# Antibody mutations against a molybdopterin synthase subunit

The target is a bacterial molybdopterin synthase sulfur carrier subunit.

Target sequence: MRVNVHFYGFVRDVVDTSRIAIETSQDISVRELLDLASKRFGEALRERLLSGSGELQANVRVFVGEDETASLETPISDGQNGSTEVKVFVLSATAGG

Starting Fv, with heavy (HC) and light (LC) chains each numbered sequentially: VH: EVQLVESGGGLVQPGGSLRLSCAASGFTGRMNLIHWVRQAPGKGLEWVGWILIPYEYPDYADSVKGRFTISADTSKNTAYLQMNSLRAEDTAVYYCARARPSSDYWGQGTLVTVSS VL: DIQMTQSPSSLSASVGDRVTITCRASQDISDWPAWYQQKPGKAPKLLIYSAHNLQSGVPSRFSGSGSGTDFTLTISSLQPEDFATYYCQQHLDEGWTFGQGTKVEIK

This is the structural model for those sequences.
């Protein structure tokens, strides 16, 4: 399965490219996807996306296809032709406002 | 059925302003990432910018930054392109389009002519 | 910024010909490009996404290939309805970047 991840907004200082592909031999959750992306770009991305308790920061929105995810534990299903689009928006410079 | 309908195009003098609308209907998902793309007569496609409607978060091409503003009215599921300080090179058909995952949806386009 | 350079800018071909249009990115974009068809007076229509995936409803005579910086759109047997302008597109950055277009004319 191929998951195409696209980052938008206040995230450009912690990623070197805004769009990546993650290849996996098995279904993964949104949490696992964000963990893989953080390994690619470093702990600064993880801290931008996730709180210390491991939940999405308040200013972060994740869409799997056209649907905003209700839970980081949501499994990512195959899309058409075995690929899925995931969009990650960081809507402000800080989570706390 | 998914539809995007642009409106608000017309003739305007250099230095003038014009506001375009992109009304979206028939979408079943929650994300509404709307792109504006323009095409000068006889020329290719040029990306102008985008907005994420539920959160009114826009971005712009360098060629229009500072002159164009993209906004939205989420209650009407409508994006707007406010064009200020218009130049002759802004003459184009302006399309709105919704990003895939499975297919792009494009409006019919609205013509903006910037001429004395 | 990533530039997309498309070649040729125009071509004429006969019904039944194999047509190849090329697109070169200014840097490695892997297999992200899309291809669009646009007929006069109409909005662009998506043909190929993620370099080689055919959009639903697109005839199998269309195919995309390539990776890295070099990508191609091939029409295996040109039909009269394929008279159009074709654009490659990438979206590795947050925005979209299009090639300058290739106009295909039927002889």
């Amino acid at each position: 399965m191929r998951v195409n991840v696209h980052f938008y907004g206040f995230v450009r200082d912690v990623v070197d490219t805004s769009r990546i592909a993650i290849e996996t031999s098995q279904d993964i959750s949104v949490r696992e996807l964000l963990d893989l992306a953080s390994k690619r770009f470093g702990e600064a991305l993880r801290e931008r996306l996730l709180s210390g308790s491991g939940e999405l920061q308040a200013n972060v929105r994740v869409f799997v296809g056209e649907d905003e995810t209700a839970s980081l534990e949501t499994p990512i299903s195959d899309g058409q032709n075995g690929s899925t689009e995931v969009k990650v928006f960081v809507l402000s410079a800080t989570a706390g406002g | 059925e998914v539809q995007l309908v642009e409106s608000g195009g017309g003739l305007v003098q250099p230095g003038g302003s014009l506001r375009l609308s992109c009304a979206a209907s028939g979408f079943t998902g929650r994300m509404n990432l709307i792109h504006w793309v323009r095409q000068a007569p006889g020329k290719g496609l040029e990306w102008v910018g985008w907005i994420l409607i539920p959160y009114e978060y826009p971005d712009y091409a360098d060629s229009v930054k500072g002159r164009f503003t993209i906004s939205a009215d989420t209650s009407k599921n409508t994006a707007y392109l406010q064009m200020n300080s218009l130049r002759a090179e802004d003459t184009a058909v302006y399309y709105c389009a919704r990003a895939r995952p499975s297919s792009d949806y494009w409006g019919q386009g609205t013509l903006v002519t910037v001429s004395s | 910024d990533i530039q997309m350079t498309q070649s040729p800018s125009s071509l004429s071909a006969s019904v039944g010909d194999r047509v190849t249009i090329t697109c070169r990115a200014s840097q490695d974009i892997s297999d992200w490009p899309a291809w669009y068809q646009q007929k006069p007076g109409k909005a662009p229509k998506l043909l190929i996404y993620s370099a080689h995936n055919l959009q639903s409803g697109v005839p199998s005579r269309f195919s995309g290939s390539g990776s890295g910086t070099d990508f191609t759109l091939t029409i295996s047997s040109l039909q009269p309805e394929d008279f159009a302008t074709y654009y490659c597109q990438q979206h590795l950055d947050e925005g979209w970047t299009f090639g300058q277009g290739t106009k295909v004319e039927i002889k």

All structures and binding effects here are computed estimates, not measurements.

## Round 1: HC p.Tyr55Arg

Can arginine replace HC Tyr55, which hydrogen-bonds to target Arg61 and Glu68 and rests against Arg61 and Leu91? The variant ranks far lower than the reference, the best design so far. Its placement is uncertain; a positive charge beside target Arg61 may be unwelcome.

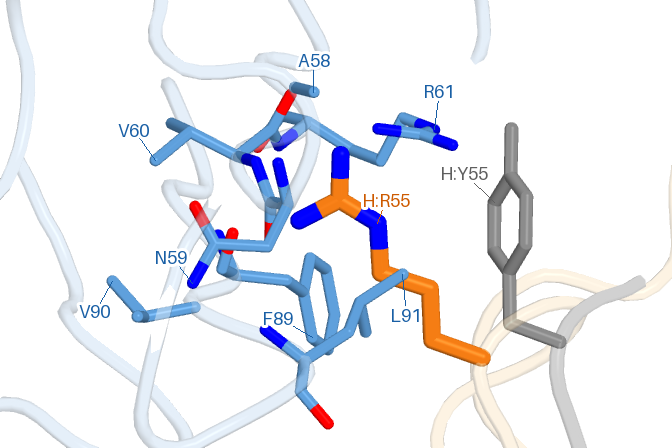
HC p.Tyr55Arg overlaid on the earlier pose near target Arg61 and Leu91, with the old side chain gray, the new orange and the target blue. Here and below, any dashes link polar atoms that lie close in one sampled model; some don't hold up in repeat predictions, and the text doesn't count them.

## Round 2: HC p.Leu52Phe + LC p.Asp31Gln

HC Leu52 lies against target Phe63 and Phe89, while LC Asp31 forms a salt bridge with target Arg2. What happens when both change? The modelled interaction gets much weaker, with no reliable arrangement. Crowding or the lost charge could be responsible.

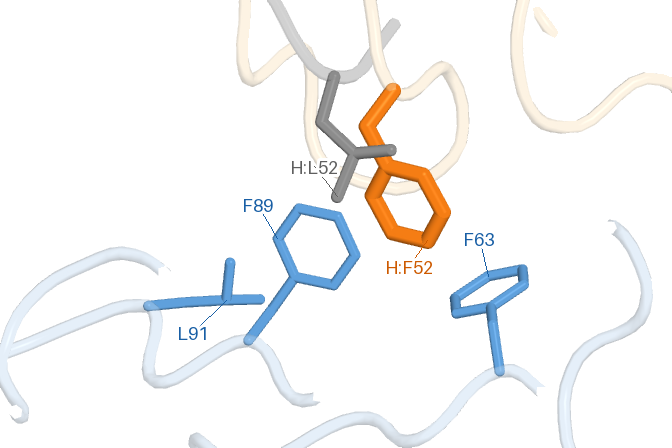
HC p.Leu52Phe with target Phe63, Phe89 and Leu91.

## Round 3: HC p.Tyr57Leu

How does leucine compare with HC Tyr57, whose ring touches target Gly9 and Leu91? It is predicted to weaken binding. The pose becomes doubtful, perhaps because this surface suits a flat ring.

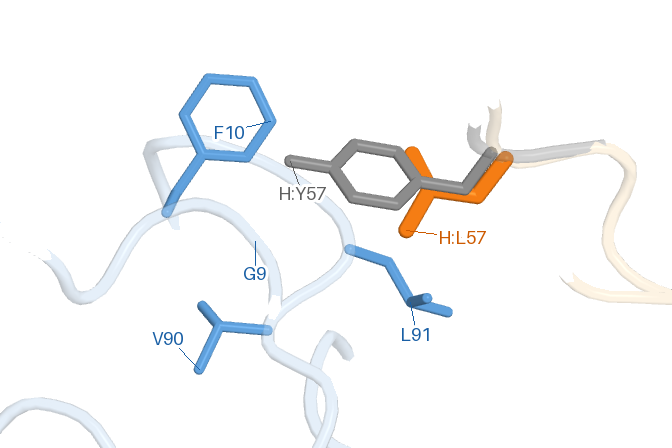
HC p.Tyr57Leu with target Gly9, Phe10 and Leu91.

## Round 4: HC p.Leu33Phe

HC Leu33, in CDR-H1, sits against target Tyr8 and Lys87. Does a ring suit this spot? The design ranks much lower and has no dependable placement. Phenylalanine may be too bulky here.

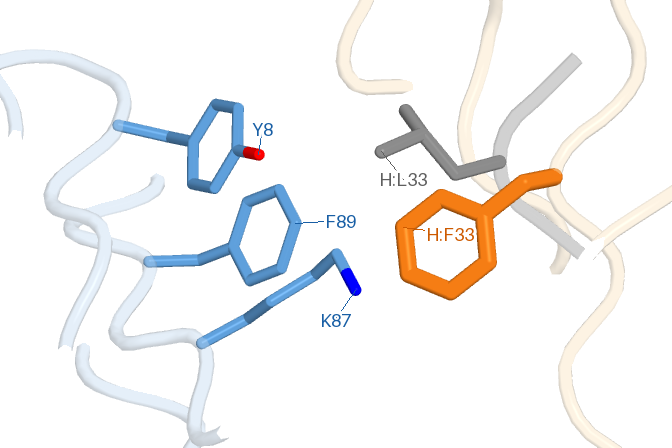
HC p.Leu33Phe with target Tyr8, Lys87 and Phe89.

## Round 5: HC p.Gly29Met

What does a side chain do at HC Gly29, which only grazes target Glu66? Methionine is predicted to impair binding severely, leaving the complex ill-defined. That faint contact explains little, but CDR-H1 may need glycine's flexibility.

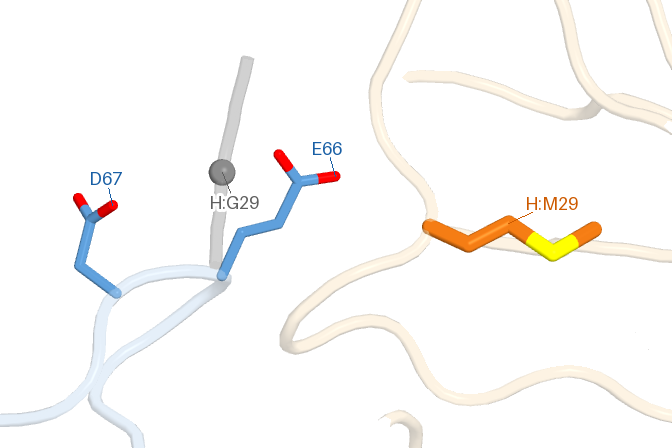
HC p.Gly29Met overlaid on the earlier pose near target Glu66 and Asp67.

## Round 6: LC p.Asp31Gly

What if LC Asp31, the partner of target Arg2, loses its side chain? The modelled interaction gets far weaker, and no trustworthy pose emerges. Both Asp31 replacements remove a negative charge, which may matter, though glycine could also loosen the loop.

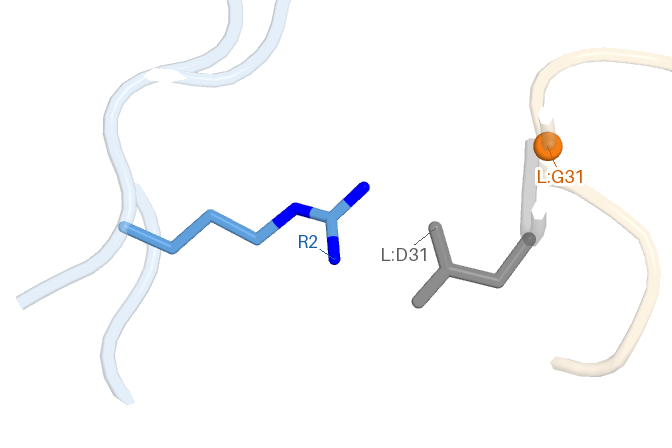
LC p.Asp31Gly with target Arg2.

## Round 7: LC p.Trp32Phe + p.Glu94Asp

LC Trp32 covers target Asn4, Arg19, Ile20 and Ala21; LC Glu94 touches target Tyr8 and hydrogen-bonds to the Gly9 backbone. What does shrinking both do? The ranking is about unchanged, so the reference stays. LC Phe32 makes no lasting contact and LC Asp94 only brushes target residues 7–9 and Arg12, suggesting the original contacts are dispensable.

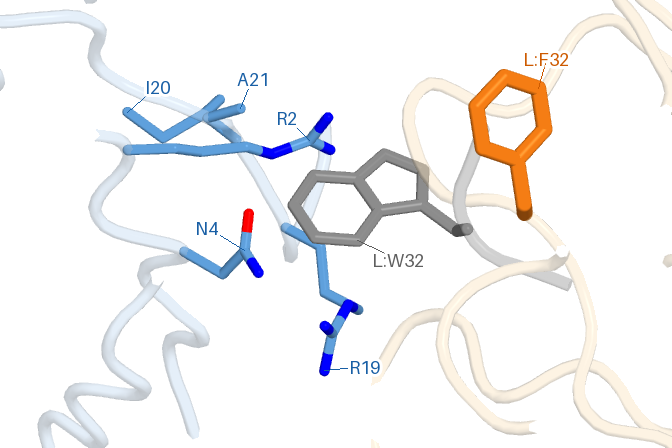
LC p.Trp32Phe with target Asn4, Arg19, Ile20 and Ala21.

## Round 8: HC p.Tyr57Phe

What follows when HC Tyr57, against target Gly9 and Leu91, loses its hydroxyl? The mutation is predicted to improve binding and enters the reference. HC Phe57 keeps both contacts and adds target Phe10. Given the leucine result, this nonpolar patch seems to prefer a plain aromatic ring.

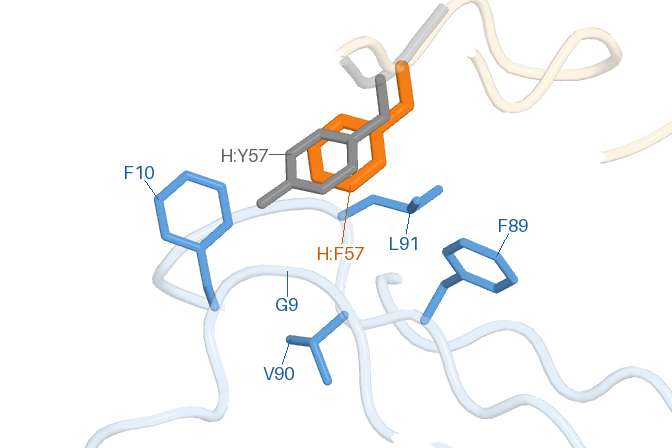
HC p.Tyr57Phe with target Gly9, Phe10 and Leu91.

## Round 9: HC p.Tyr55Trp

Can tryptophan stand in for HC Tyr55, hydrogen-bonded to target Arg61 and Glu68 and touching Leu91? It ranks far lower, with an unresolved placement. The larger ring probably cannot reproduce the hydroxyl's bonding geometry.

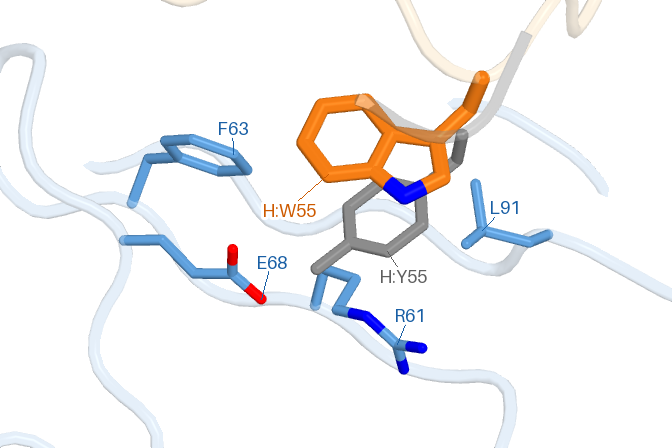
HC p.Tyr55Trp with target Arg61, Glu68 and Leu91.

## Round 10: LC p.His91Asp

LC His91, in CDR-L3, hydrogen-bonds to target Arg19. How does an acid fare here? The modelled interaction gets stronger, making this the reference. LC Asp91 forms a salt bridge with Arg19 and meets target His6 through packing and a backbone hydrogen bond. These gains apparently outweigh the loss of two salt bridges, HC Arg100 to target Glu66 and LC Asp31 to target Arg2, so neither seems essential.

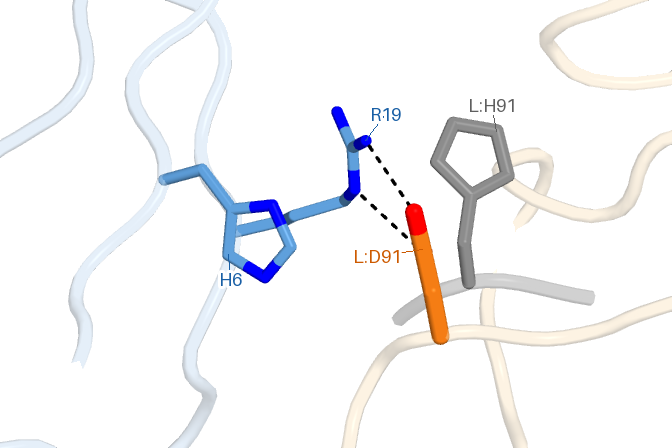
LC p.His91Asp with target His6 and Arg19.

## Round 11: HC p.Tyr55Phe + p.Pro101Arg

HC Tyr55 hydrogen-bonds to target Arg61 and Glu68, and HC Pro101 leans on target Glu85. What does changing both bring? The pair is predicted to weaken binding greatly. HC Arg101 gains a salt bridge with Glu85, while HC Phe55 touches target Arg61, Phe63 and Leu91 without hydrogen bonds. The missing hydroxyl is a suspect, but this round cannot separate the mutations.

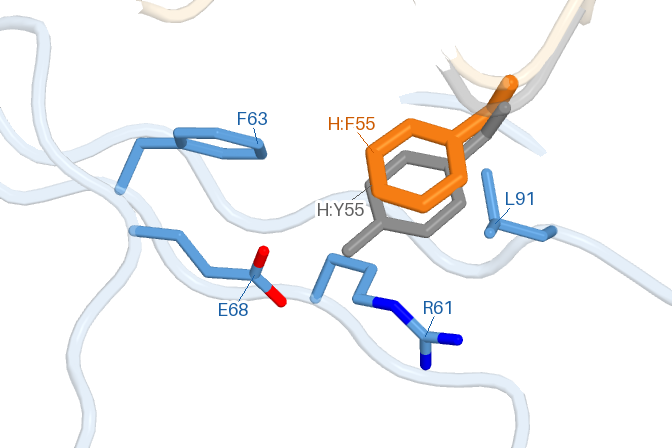
HC p.Tyr55Phe with target Arg61, Phe63, Glu68 and Leu91.

## Round 12: HC p.Ala99Phe

HC Ala99, in CDR-H3, has no consistent target contact. What does a ring there do? The variant ranks lower. HC Phe99 merely skims target Arg19, and LC Leu92 stops packing against that arginine, so the bulk may disturb its surroundings.

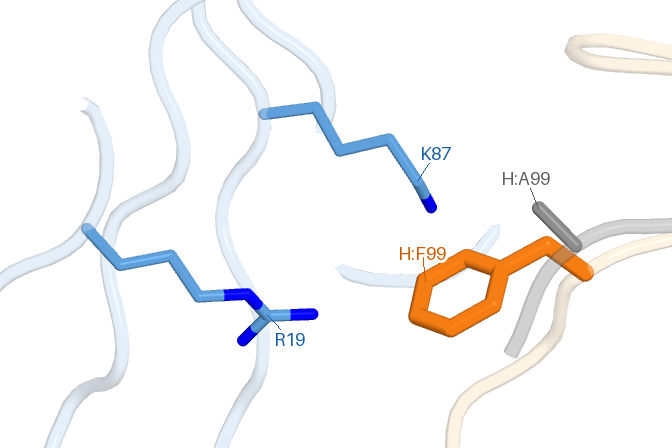
HC p.Ala99Phe with target Arg19 and Lys87.

## Round 13: HC p.Tyr55Phe

What happens if HC Tyr55 gives up its hydroxyl, the link to target Arg61 and Glu68, with nothing else mutated? The modelled interaction gets much weaker. The ring still touches Arg61 and target Leu91, but both hydrogen bonds vanish. This points to the hydroxyl and could account for round 11.

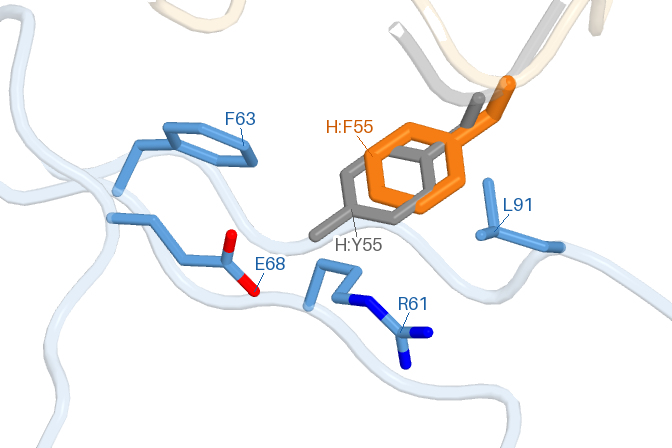
HC p.Tyr55Phe with target Arg61, Glu68 and Leu91.

## Round 14: HC p.Pro54Lys + LC p.Trp32Phe

HC Pro54 makes no regular target contact, while LC Trp32 spans target Asn4 and Arg19 through Ala21. How do these mutations combine? They are predicted to strengthen binding, and both join the reference. HC Lys54 forms a salt bridge with target Glu68, LC Phe32 keeps tryptophan's contacts, and LC Asp31 regains target Arg2. The added charge pair plausibly helps, though neither mutation is tested alone.

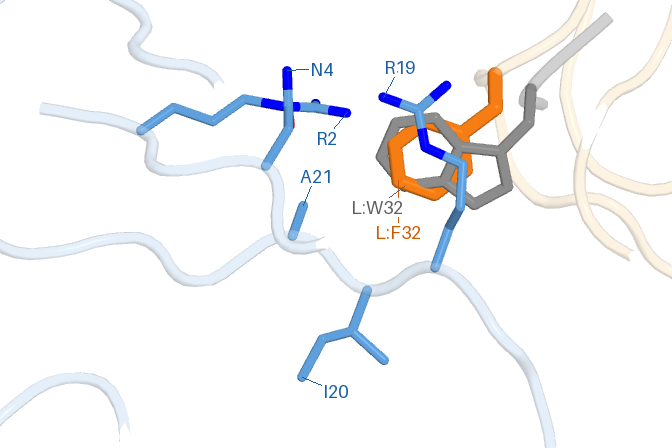
LC p.Trp32Phe with target Arg2, Asn4, Arg19, Ile20 and Ala21.

## Round 15: HC p.Phe57Tyr + LC p.Asp91Gln

HC Phe57 contacts target Gly9, Phe10, Val90 and Leu91; LC Asp91 engages target His6 and Arg19. What do a hydroxyl and a neutral amide do? Together they rank lower. HC Tyr57 loses Val90, and LC Gln91 has only a backbone hydrogen bond with Arg19. HC Met31 also loses target Glu66 and Lys87. The result fits rounds 8 and 10, but either mutation could be responsible.

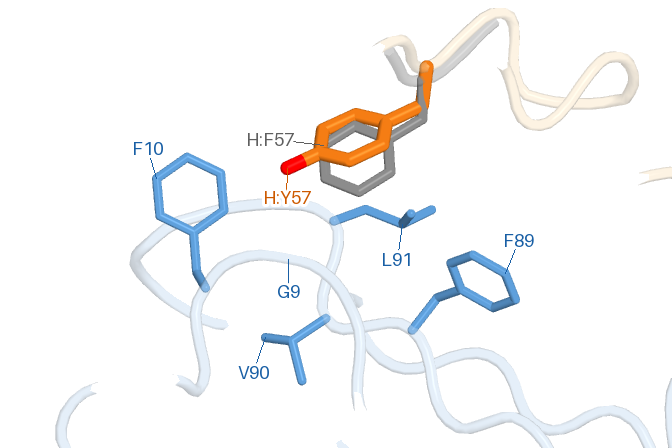
HC p.Phe57Tyr with target Gly9, Phe10, Val90 and Leu91.

## Round 16: HC p.Ala99Phe

HC Ala99 now lightly touches target Lys87. How does phenylalanine fare in this setting? It is again predicted to impair binding. The ring finds no stable partner, and HC Met31 stops packing against target Glu66, again suggesting an indirect disturbance.

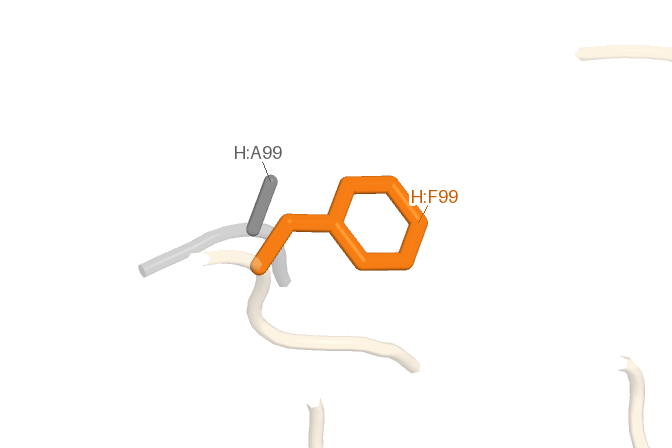
HC p.Ala99Phe, with no target residue close enough to draw.

## Round 17: HC p.Arg100Pro

HC Arg100 forms a salt bridge with target Glu66. What does proline change? Predicted binding stays about level, and the reference stands. HC Pro100 has no persistent target contact; HC Arg98, which also pairs with Glu66 in the reference, may suffice.

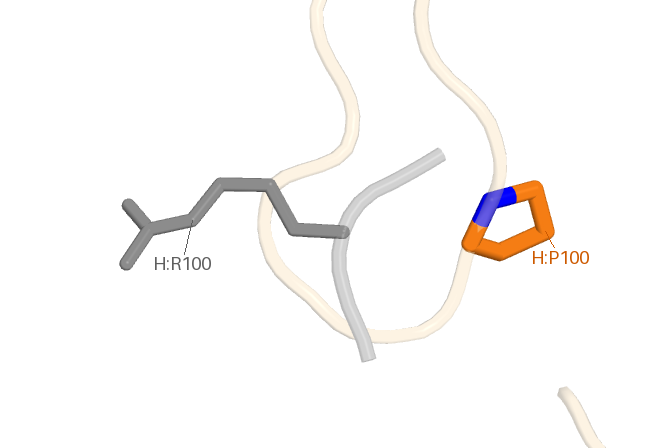
HC p.Arg100Pro, with the old binder overlaid on the new pose and no target residue close enough to draw.

## The resulting design

The best design, from round 14, carries HC p.Pro54Lys + p.Tyr57Phe and LC p.Trp32Phe + p.His91Asp. It ranks far higher than the start, and its interface is confidently predicted.

Final sequence: VH: EVQLVESGGGLVQPGGSLRLSCAASGFTGRMNLIHWVRQAPGKGLEWVGWILIKYEFPDYADSVKGRFTISADTSKNTAYLQMNSLRAEDTAVYYCARARPSSDYWGQGTLVTVSS VL: DIQMTQSPSSLSASVGDRVTITCRASQDISDFPAWYQQKPGKAPKLLIYSAHNLQSGVPSRFSGSGSGTDFTLTISSLQPEDFATYYCQQDLDEGWTFGQGTKVEIK

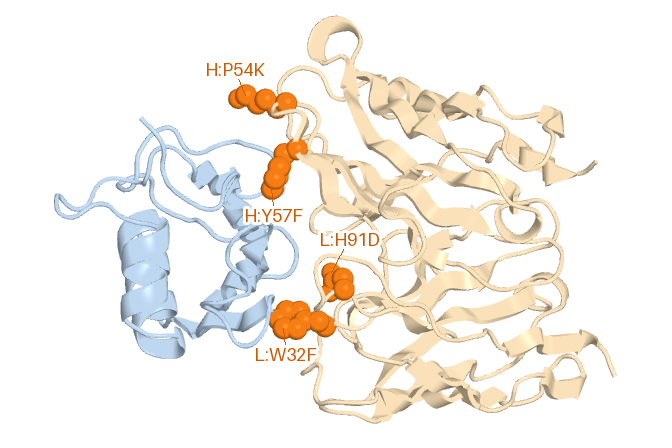
The whole final complex, with the target pale blue, the binder pale orange and the mutated side chains as orange spheres.

## What this target wants

The predictions favor tyrosine at HC 55, hydrogen-bonding to target Arg61 and Glu68, and phenylalanine at HC 57, against target Gly9, Phe10, Val90 and Leu91. HC Leu33, Leu52 and the untested Trp50 cover the aromatic patch of target Tyr8, Phe63 and Phe89.

Around this core, they favor complementary charges: aspartate at LC 91 for target Arg19, aspartate at LC 31 near target Arg2, and possibly lysine at HC 54 for target Glu68. LC 32 appears to accept tryptophan or phenylalanine, and HC Arg100 seems replaceable.

They argue against replacing HC Tyr55, putting leucine at HC 57, or adding bulk at HC Gly29, Leu33 or Ala99.